User: What is the target, and where does the antibody sit on it?

Expert: The target is bS6, a protein of the bacterial small ribosomal subunit. The antibody Fv sits mainly along one helix, reaching onto a second helix and the neighboring strands and loops. Every structure here is computed, and each outcome reflects how a model rates the predicted interface, with nothing measured.

User: Here are the sequences, numbered sequentially along each chain rather than by an antibody scheme.

Target: MPLYEHVMIARQDLSNTQAEGLIEHFGTVLSDNGGKLVDHEYWGVKTMAYKINKNRKGHYAFLRSDAPAPAVHEMERLMRLHDDVMRVLTIKVDEHAELPSVQMQKREERGDRRERR

Starting design: VH: QVQLVQSGGGVVQPRRSLRLSCAASGFTFSDYSMHWVRQAPGKGLEWVAVIYFVTGKKYYADSVKGRFTVSRDNSKNTLYLQMNSLRAEDTSVYYCARLQISIDSKSGELIYKMTWGQGTLVTVSS VL: QPVLTQPPSASGSPGQRVTISCSGSSSVYLDDDGNWYQQLPGTAPKLLIYSGSNRASGVPDRFSGSKSGTSASLAISGLQSEDEAVYYCAASDRSLFVARVFGGGTKLTVL

Co-folded model of the target and the binder:
Amino acid sequence: MPLYEHVMIARQDLSNTQAEGLIEHFGTVLSDNGGKLVDHEYWGVKTMAYKINKNRKGHYAFLRSDAPAPAVHEMERLMRLHDDVMRVLTIKVDEHAELPSVQMQKREERGDRRERR
Amino acid sequence: QVQLVQSGGGVVQPRRSLRLSCAASGFTFSDYSMHWVRQAPGKGLEWVAVIYFVTGKKYYADSVKGRFTVSRDNSKNTLYLQMNSLRAEDTSVYYCARLQISIDSKSGELIYKMTWGQGTLVTVSS
Amino acid sequence: QPVLTQPPSASGSPGQRVTISCSGSSSVYLDDDGNWYQQLPGTAPKLLIYSGSNRASGVPDRFSGSKSGTSASLAISGLQSEDEAVYYCAASDRSLFVARVFGGGTKLTVL
Repeated sequence: MPLYEHVMIARQDLSNTQAEGLIEHFGTVLSDNGGKLVDHEYWGVKTMAYKINKNRKGHYAFLRSDAPAPAVHEMERLMRLHDDVMRVLTIKVDEHAELPSVQMQKREERGDRRERR
Repeated sequence: QVQLVQSGGGVVQPRRSLRLSCAASGFTFSDYSMHWVRQAPGKGLEWVAVIYFVTGKKYYADSVKGRFTVSRDNSKNTLYLQMNSLRAEDTSVYYCARLQISIDSKSGELIYKMTWGQGTLVTVSS
Repeated sequence: QPVLTQPPSASGSPGQRVTISCSGSSSVYLDDDGNWYQQLPGTAPKLLIYSGSNRASGVPDRFSGSKSGTSASLAISGLQSEDEAVYYCAASDRSLFVARVFGGGTKLTVL
């Protein structure tokens, strides 16, 4: 099946528990539509380049899916309609990169540098 | 055909422990969140616990927090509920369940459907 | 704590129409994904209504659901003796989107 990567941005005022529940919710949608959410990274609350509905920050989730295009389109449609999801970006890819992502690797490297000092 | 076959119930004394099992077949077990729901004799349904499949997070009803642990073994397609420090009020039929979130092709609305196991009676009495 | 409230009992004679109410606290999504279940004695609950008003496969037309704000209603028209059961409403927890909250159940007696 085709491989996709997604960035989902949820409203800043959600709890971390609620943001993780959104990931679970959309993973379940993929499972019921013939796809699979194969992996994820929750990047936490981050500052956006532009404000969305007066919000400067949002919960960023990186998602990797192995799913037929119709299932991905339905998941995106539902994400765009969801009251708590501000933005979704989807890219079709040839292969999924290994986790942890560069985002998580940079955090780990900064932590190691601090400990050495 | 989706099946959830439960085992592990019985009669147990207060403050003891019991582990319930739920063997799944007919679907890709690792692609779904799994739930425990219980029903005390003559009473209503009470959601007990969930284990997520994407994040692996676990959540519990307040009535069982700190005493019950949900877990899964995806290699065995089996869901577990470890029940510690059992009380008389834990006496119930325990159901495992799978939640589906599908889409009605005509309306575009979400269909939240629970598929239930057969239930396992746990009796906590002295 | 999320709460769904139902009357503990309801009754009707064969052929009559019965309604069962359900009201939710602000911590549940009753309006969007409210379900109704039928539980016959000694069996697991069976889905009747999903998304507030849609009948599940194989459910007779005399069962209907409606929703308004934080309330939902199950109506059974043409009441039959086999409708004697406990009926539950259910909805998603606003904190845990995939967790289900159940009402206390309504025992329907067919007179």

What does heavy-chain V54P do?

Expert: The calculation strongly disfavors it. In CDR-H2, V54 rests against target I23, E24, L37 and H40, and its backbone hydrogen-bonds to E24 and H40. The mutant has no reliable pose. Proline lacks a backbone NH and restricts loop shape, so it probably disrupts those bonds. The starting sequence remains the working design.

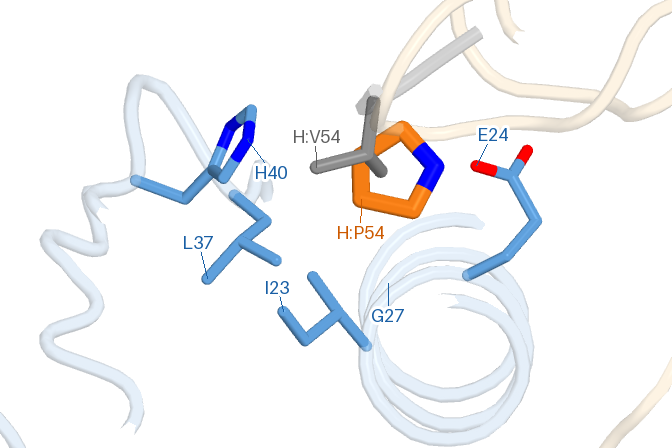
Heavy-chain V54P laid onto the earlier pose, with the old side chain gray, the new one orange, and target residues including E24, L37 and H40 blue. Here and below, any dashes link polar atoms that lie close in one sampled model; the text goes by what most predictions agree on, which may be fewer bonds.

User: How does heavy-chain Y59W fare?

Expert: This swap is heavily disfavored and is dropped. Y59, also in CDR-H2, leans on target T17, whereas the tryptophan mutant cannot be placed with confidence. The larger ring may not fit, though that lone contact hardly explains so large an effect.

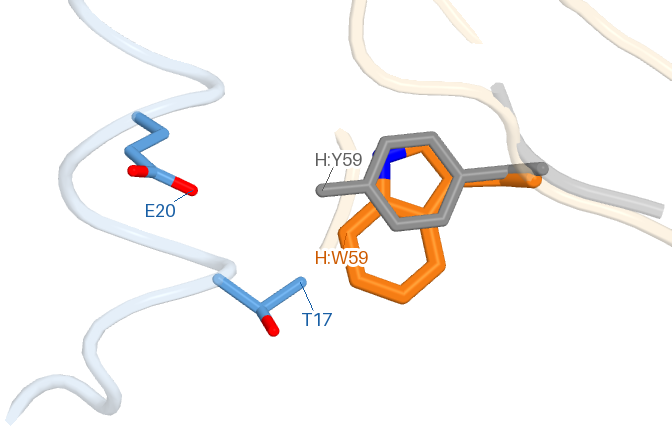
Heavy-chain Y59W with target T17 and E20.

User: What about heavy-chain Q100G?

Expert: The calculation favors it, and it becomes the working design. Q100 in CDR-H3 touches and hydrogen-bonds to target D32, while glycine only grazes T28 and D32. However, heavy-chain R98 gains a salt bridge to D32, and the backbone of heavy-chain S102 gains a hydrogen bond to it. Heavy-chain T55 loses contact with target I23. Removing the glutamine seems to give other partners, including a positive charge, access to the aspartate.

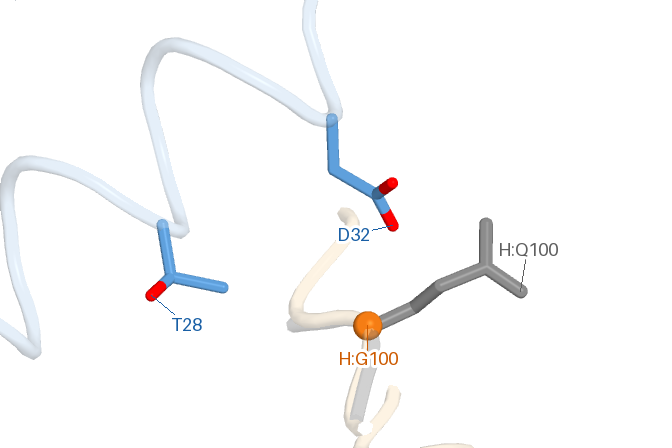
Heavy-chain Q100G with target T28 and D32.

User: And heavy-chain G108D?

Expert: It is disfavored, so glycine stays. The backbone of G108 in CDR-H3 hydrogen-bonds to target R77. Aspartate could in principle pair with that arginine, yet it scarcely reaches it. The bridge from heavy-chain R98 to target D32 also disappears, as does a hydrogen bond that the working design makes from light-chain Y29 to target D84. The loop may need glycine's flexibility here.

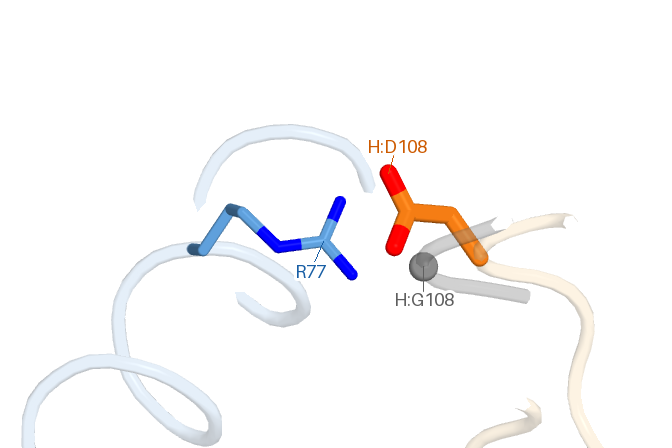
Heavy-chain G108D with target R77.

User: What happens with heavy-chain Y32K and F53L together?

Expert: The pair is strongly disfavored by the calculation, and neither swap is kept. Y32 in CDR-H1 lies against target S31 and D32 and hydrogen-bonds to D32. F53 in CDR-H2 covers target E24, G27 and T28, with a backbone bond to E24. The mutant yields no dependable pose. Both rings plausibly provide broad contact with the helix, but the blame cannot be assigned to either swap alone.

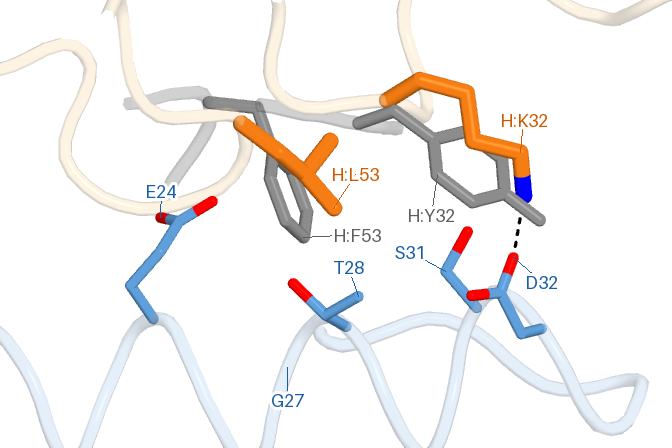
Heavy-chain Y32K and F53L with target E24, G27, T28, S31 and D32.

User: How about heavy-chain I101S?

Expert: That mutant is sharply disfavored and is set aside. I101 in CDR-H3 nestles against target H25, T28 and V29, while its backbone bonds to D32. With serine, the model finds no convincing arrangement. A small polar side chain probably leaves this partly nonpolar patch unfilled.

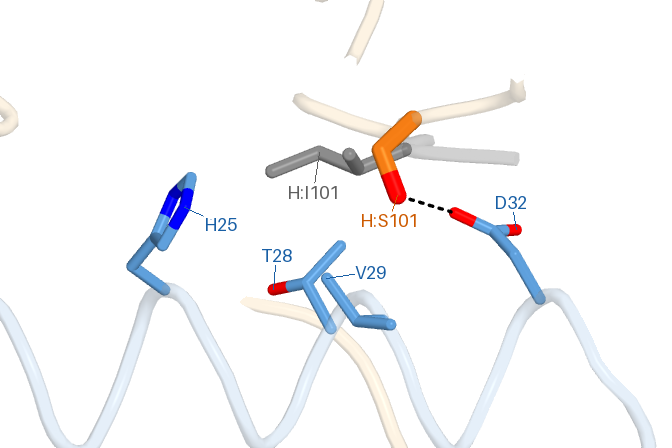
Heavy-chain I101S with target H25, T28, V29 and D32.

User: What does light-chain L96P do?

Expert: The calculation disfavors it by a wide margin, so leucine remains. L96 in CDR-L3 only brushes target T17 and G21, and proline only brushes H25. Its neighbor, light-chain F97, gains contact with target H25 but loses Q18. Hydrogen bonds from heavy-chain S102 to target D32 and from light-chain Y29 to target D84 also go. Proline likely reshapes the loop, with effects well beyond its own contacts.

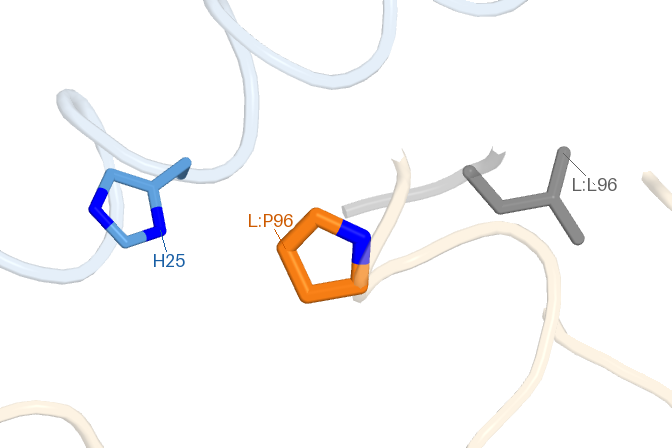
Light-chain L96P with target H25, the old binder laid onto the new pose.

User: What comes of heavy-chain Y52L?

Expert: It is disfavored and is not carried forward. Y52 in CDR-H2 spans target G21 and E24, while leucine reaches only E24. On the light chain, Y29 loses its bond to target D84, F97 loses Q18, and V98 loses H25. Glycine leaves a flat spot on a helix, which an aromatic ring probably covers better than leucine can.

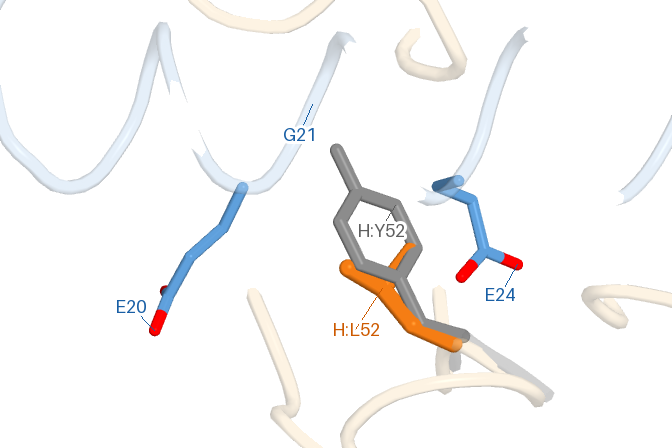
Heavy-chain Y52L with target E20, G21 and E24.

User: And heavy-chain Y52N?

Expert: Asparagine is strongly disfavored, so tyrosine stays. In place of the ring's contacts with target G21 and E24, there is no trustworthy pose at all. Taken with the leucine mutant, this suggests that the position needs a broad side chain, and that a short polar one substitutes especially poorly.

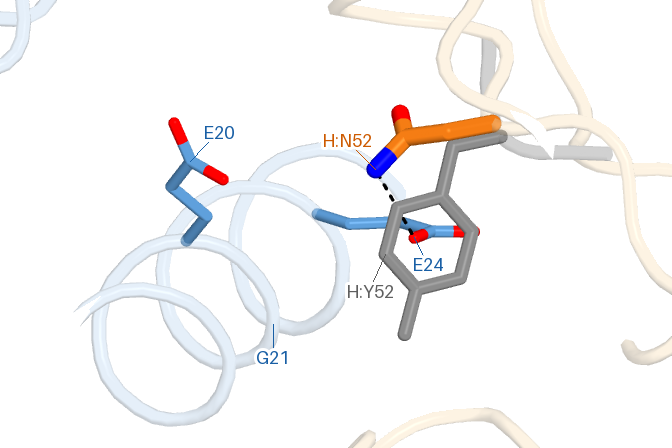
Heavy-chain Y52N with target E20, G21 and E24.

User: How does heavy-chain I103Q turn out?

Expert: The calculation disfavors this swap, and isoleucine is retained. I103 in CDR-H3 sits against target N33, E74 and L78. Glutamine keeps E74 and hydrogen-bonds to R77, but gives up N33 and L78. Heavy-chain R98 and S102 also lose their bonds to target D32, and heavy-chain G108 loses its bond to R77. One new polar contact apparently cannot replace the nonpolar fit that steadies this loop.

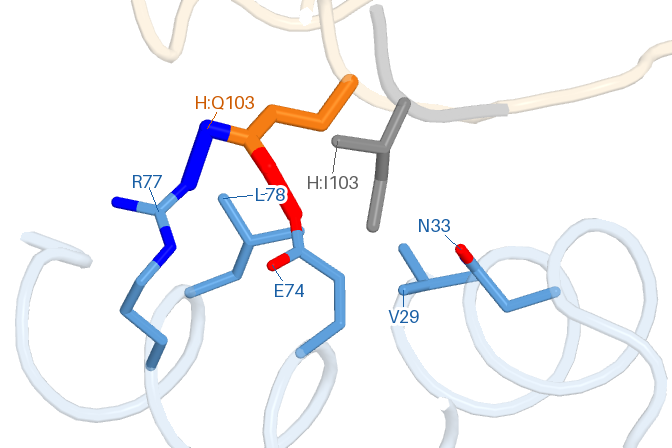
Heavy-chain I103Q with target N33, E74, R77 and L78.

User: What about heavy-chain Y112L?

Expert: It is disfavored, leaving the working design unchanged. Y112 in CDR-H3 rests on target H25, whereas leucine makes no lasting contact with the target. Light-chain Y29 loses its bond to target D84, and light-chain D31 comes near the similarly charged target D83. Tyrosine's reach and flat ring seem better suited to the histidine.

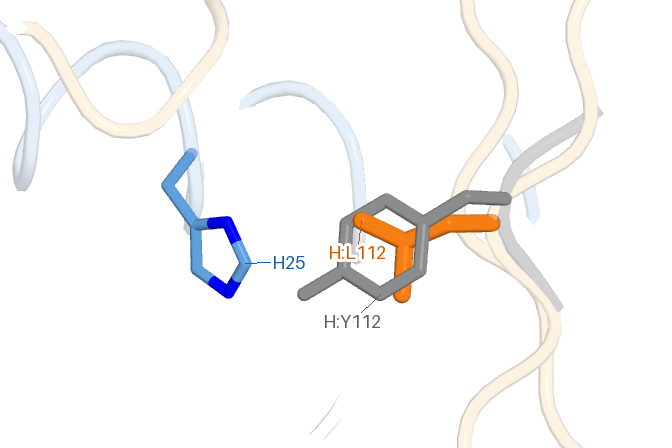
Heavy-chain Y112L with target H25.

User: What happens with heavy-chain I101R?

Expert: The calculation strongly disfavors it, so I101 stays. Arginine preserves isoleucine's contacts with target H25, T28, V29 and D32, and adds a hydrogen bond to H25 and a backbone bond to N33. Light-chain L96 gains contact with target T17, while light-chain Y29 loses its bond to D84. These contacts do not explain the size of the drop. Burying a charge may be costly here, and both this mutant and the serine one suggest a preference for a nonpolar side chain.

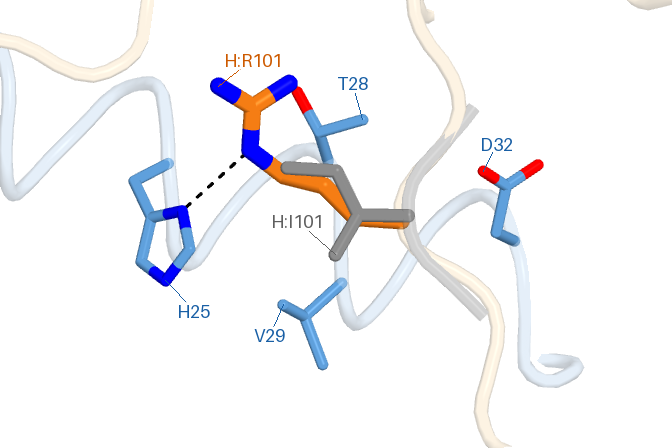
Heavy-chain I101R with target H25, T28, V29 and D32.

User: How does light-chain F97Y fare?

Expert: This mutant is favored by the calculation and becomes the working design, adding to heavy-chain Q100G. F97 in CDR-L3 fits among target Q18, G21, L22 and H82. Tyrosine keeps all of these and hydrogen-bonds to D84. The gain most likely comes from the added hydroxyl, which reaches a carboxylate without sacrificing the ring's fit.

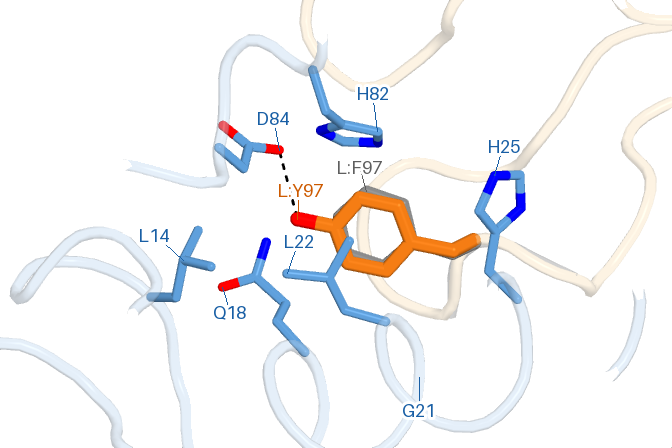
Light-chain F97Y with target Q18, G21, L22, H82 and D84.

User: What about heavy-chain V54Q with light-chain L30F?

Expert: The calculation favors the pair, and both join the working design. Like valine, Q54 touches target E24, L37 and H40 and keeps the backbone bond to E24. It gives up I23 but adds hydrogen bonds to H40 and the backbone of L37. Light-chain position 30, in CDR-L1, has no steady target contact with either side chain.

Nearby, light-chain Y29 gains contact with target D83 and a bond to its backbone, although light-chain D31 also approaches that like charge. Heavy-chain T55 loses contact with target H40, and heavy-chain S102 no longer presses against D32. Glutamine's new bonds may help, and F30 may reposition its loop, but neither swap is tested alone.

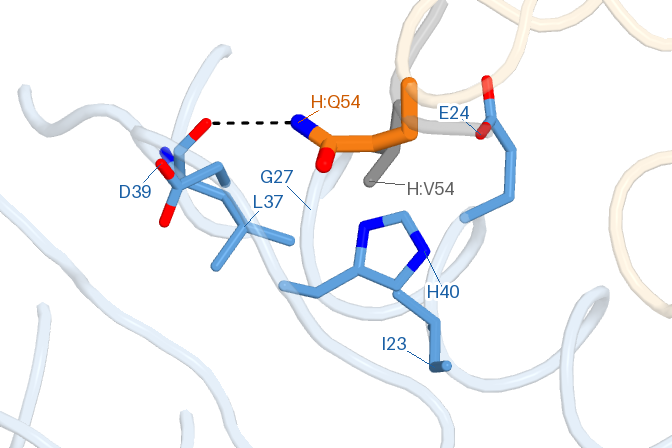
Heavy-chain V54Q with target I23, E24, L37 and H40.

User: And heavy-chain Y112E with light-chain Y29T?

Expert: Together they are heavily disfavored, and both tyrosines stay. Heavy-chain Y112 lies on target H25, which glutamate hardly touches. Light-chain Y29 in CDR-L1 contacts target H82 and D83, hydrogen-bonding to H82 and the backbone of D83, while threonine has no stable contact. Both replacements seem to lack the necessary reach, though their shares of the loss cannot be separated.

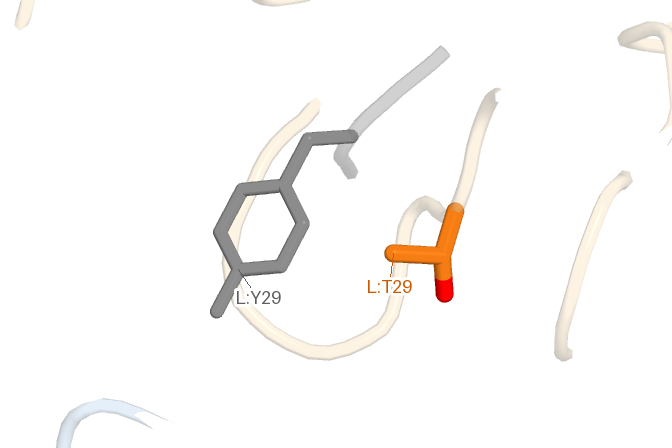
Light-chain Y29T with the old binder laid onto the new pose and no target residue close enough to be drawn.

User: Which design comes out best overall?

Expert: The one carrying heavy-chain V54Q and Q100G with light-chain L30F and F97Y. The calculation strongly favors it over the start and predicts its interface with confidence, though whether it really binds is unknown.

Final design: VH: QVQLVQSGGGVVQPRRSLRLSCAASGFTFSDYSMHWVRQAPGKGLEWVAVIYFQTGKKYYADSVKGRFTVSRDNSKNTLYLQMNSLRAEDTSVYYCARLGISIDSKSGELIYKMTWGQGTLVTVSS VL: QPVLTQPPSASGSPGQRVTISCSGSSSVYFDDDGNWYQQLPGTAPKLLIYSGSNRASGVPDRFSGSKSGTSASLAISGLQSEDEAVYYCAASDRSLYVARVFGGGTKLTVL

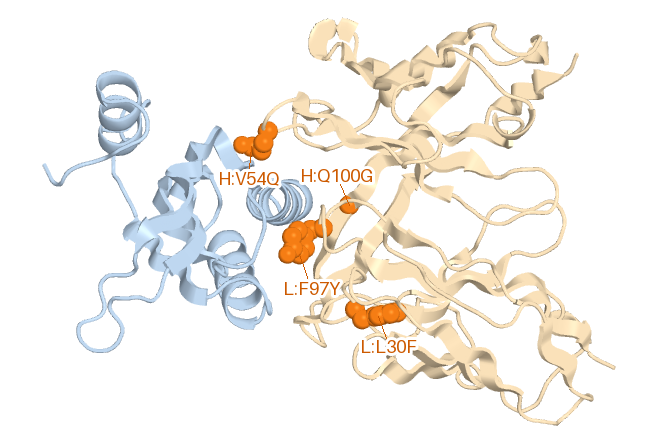
The whole final complex, with the target pale blue, the binder pale orange, and side chains that differ from the start as orange spheres.

User: So what does this target want from a binder?

Expert: The predictions favor broad side chains along its main helix: aromatic heavy-chain Y52 over target G21 and E24, aromatic Y112 at H25, and nonpolar I101 against H25, T28 and V29. They also favor nonpolar heavy-chain I103 beside target L78, tyrosine over tryptophan at heavy-chain 59, and glycine at heavy-chain 100 and 108, with R98 pairing with target D32.

At the edges, they favor hydrogen bonds that preserve the fit, most clearly from light-chain Y97 to target D84. Heavy-chain Q54, Y32 and F53 and light-chain Y29 and F30 also belong to the favored design, but their evidence comes from paired swaps. The predictions argue against proline at heavy-chain 54 or light-chain 96, shrinking the contacting rings, and trading the CDR-H3 isoleucines for polar or charged residues, even when new hydrogen bonds appear.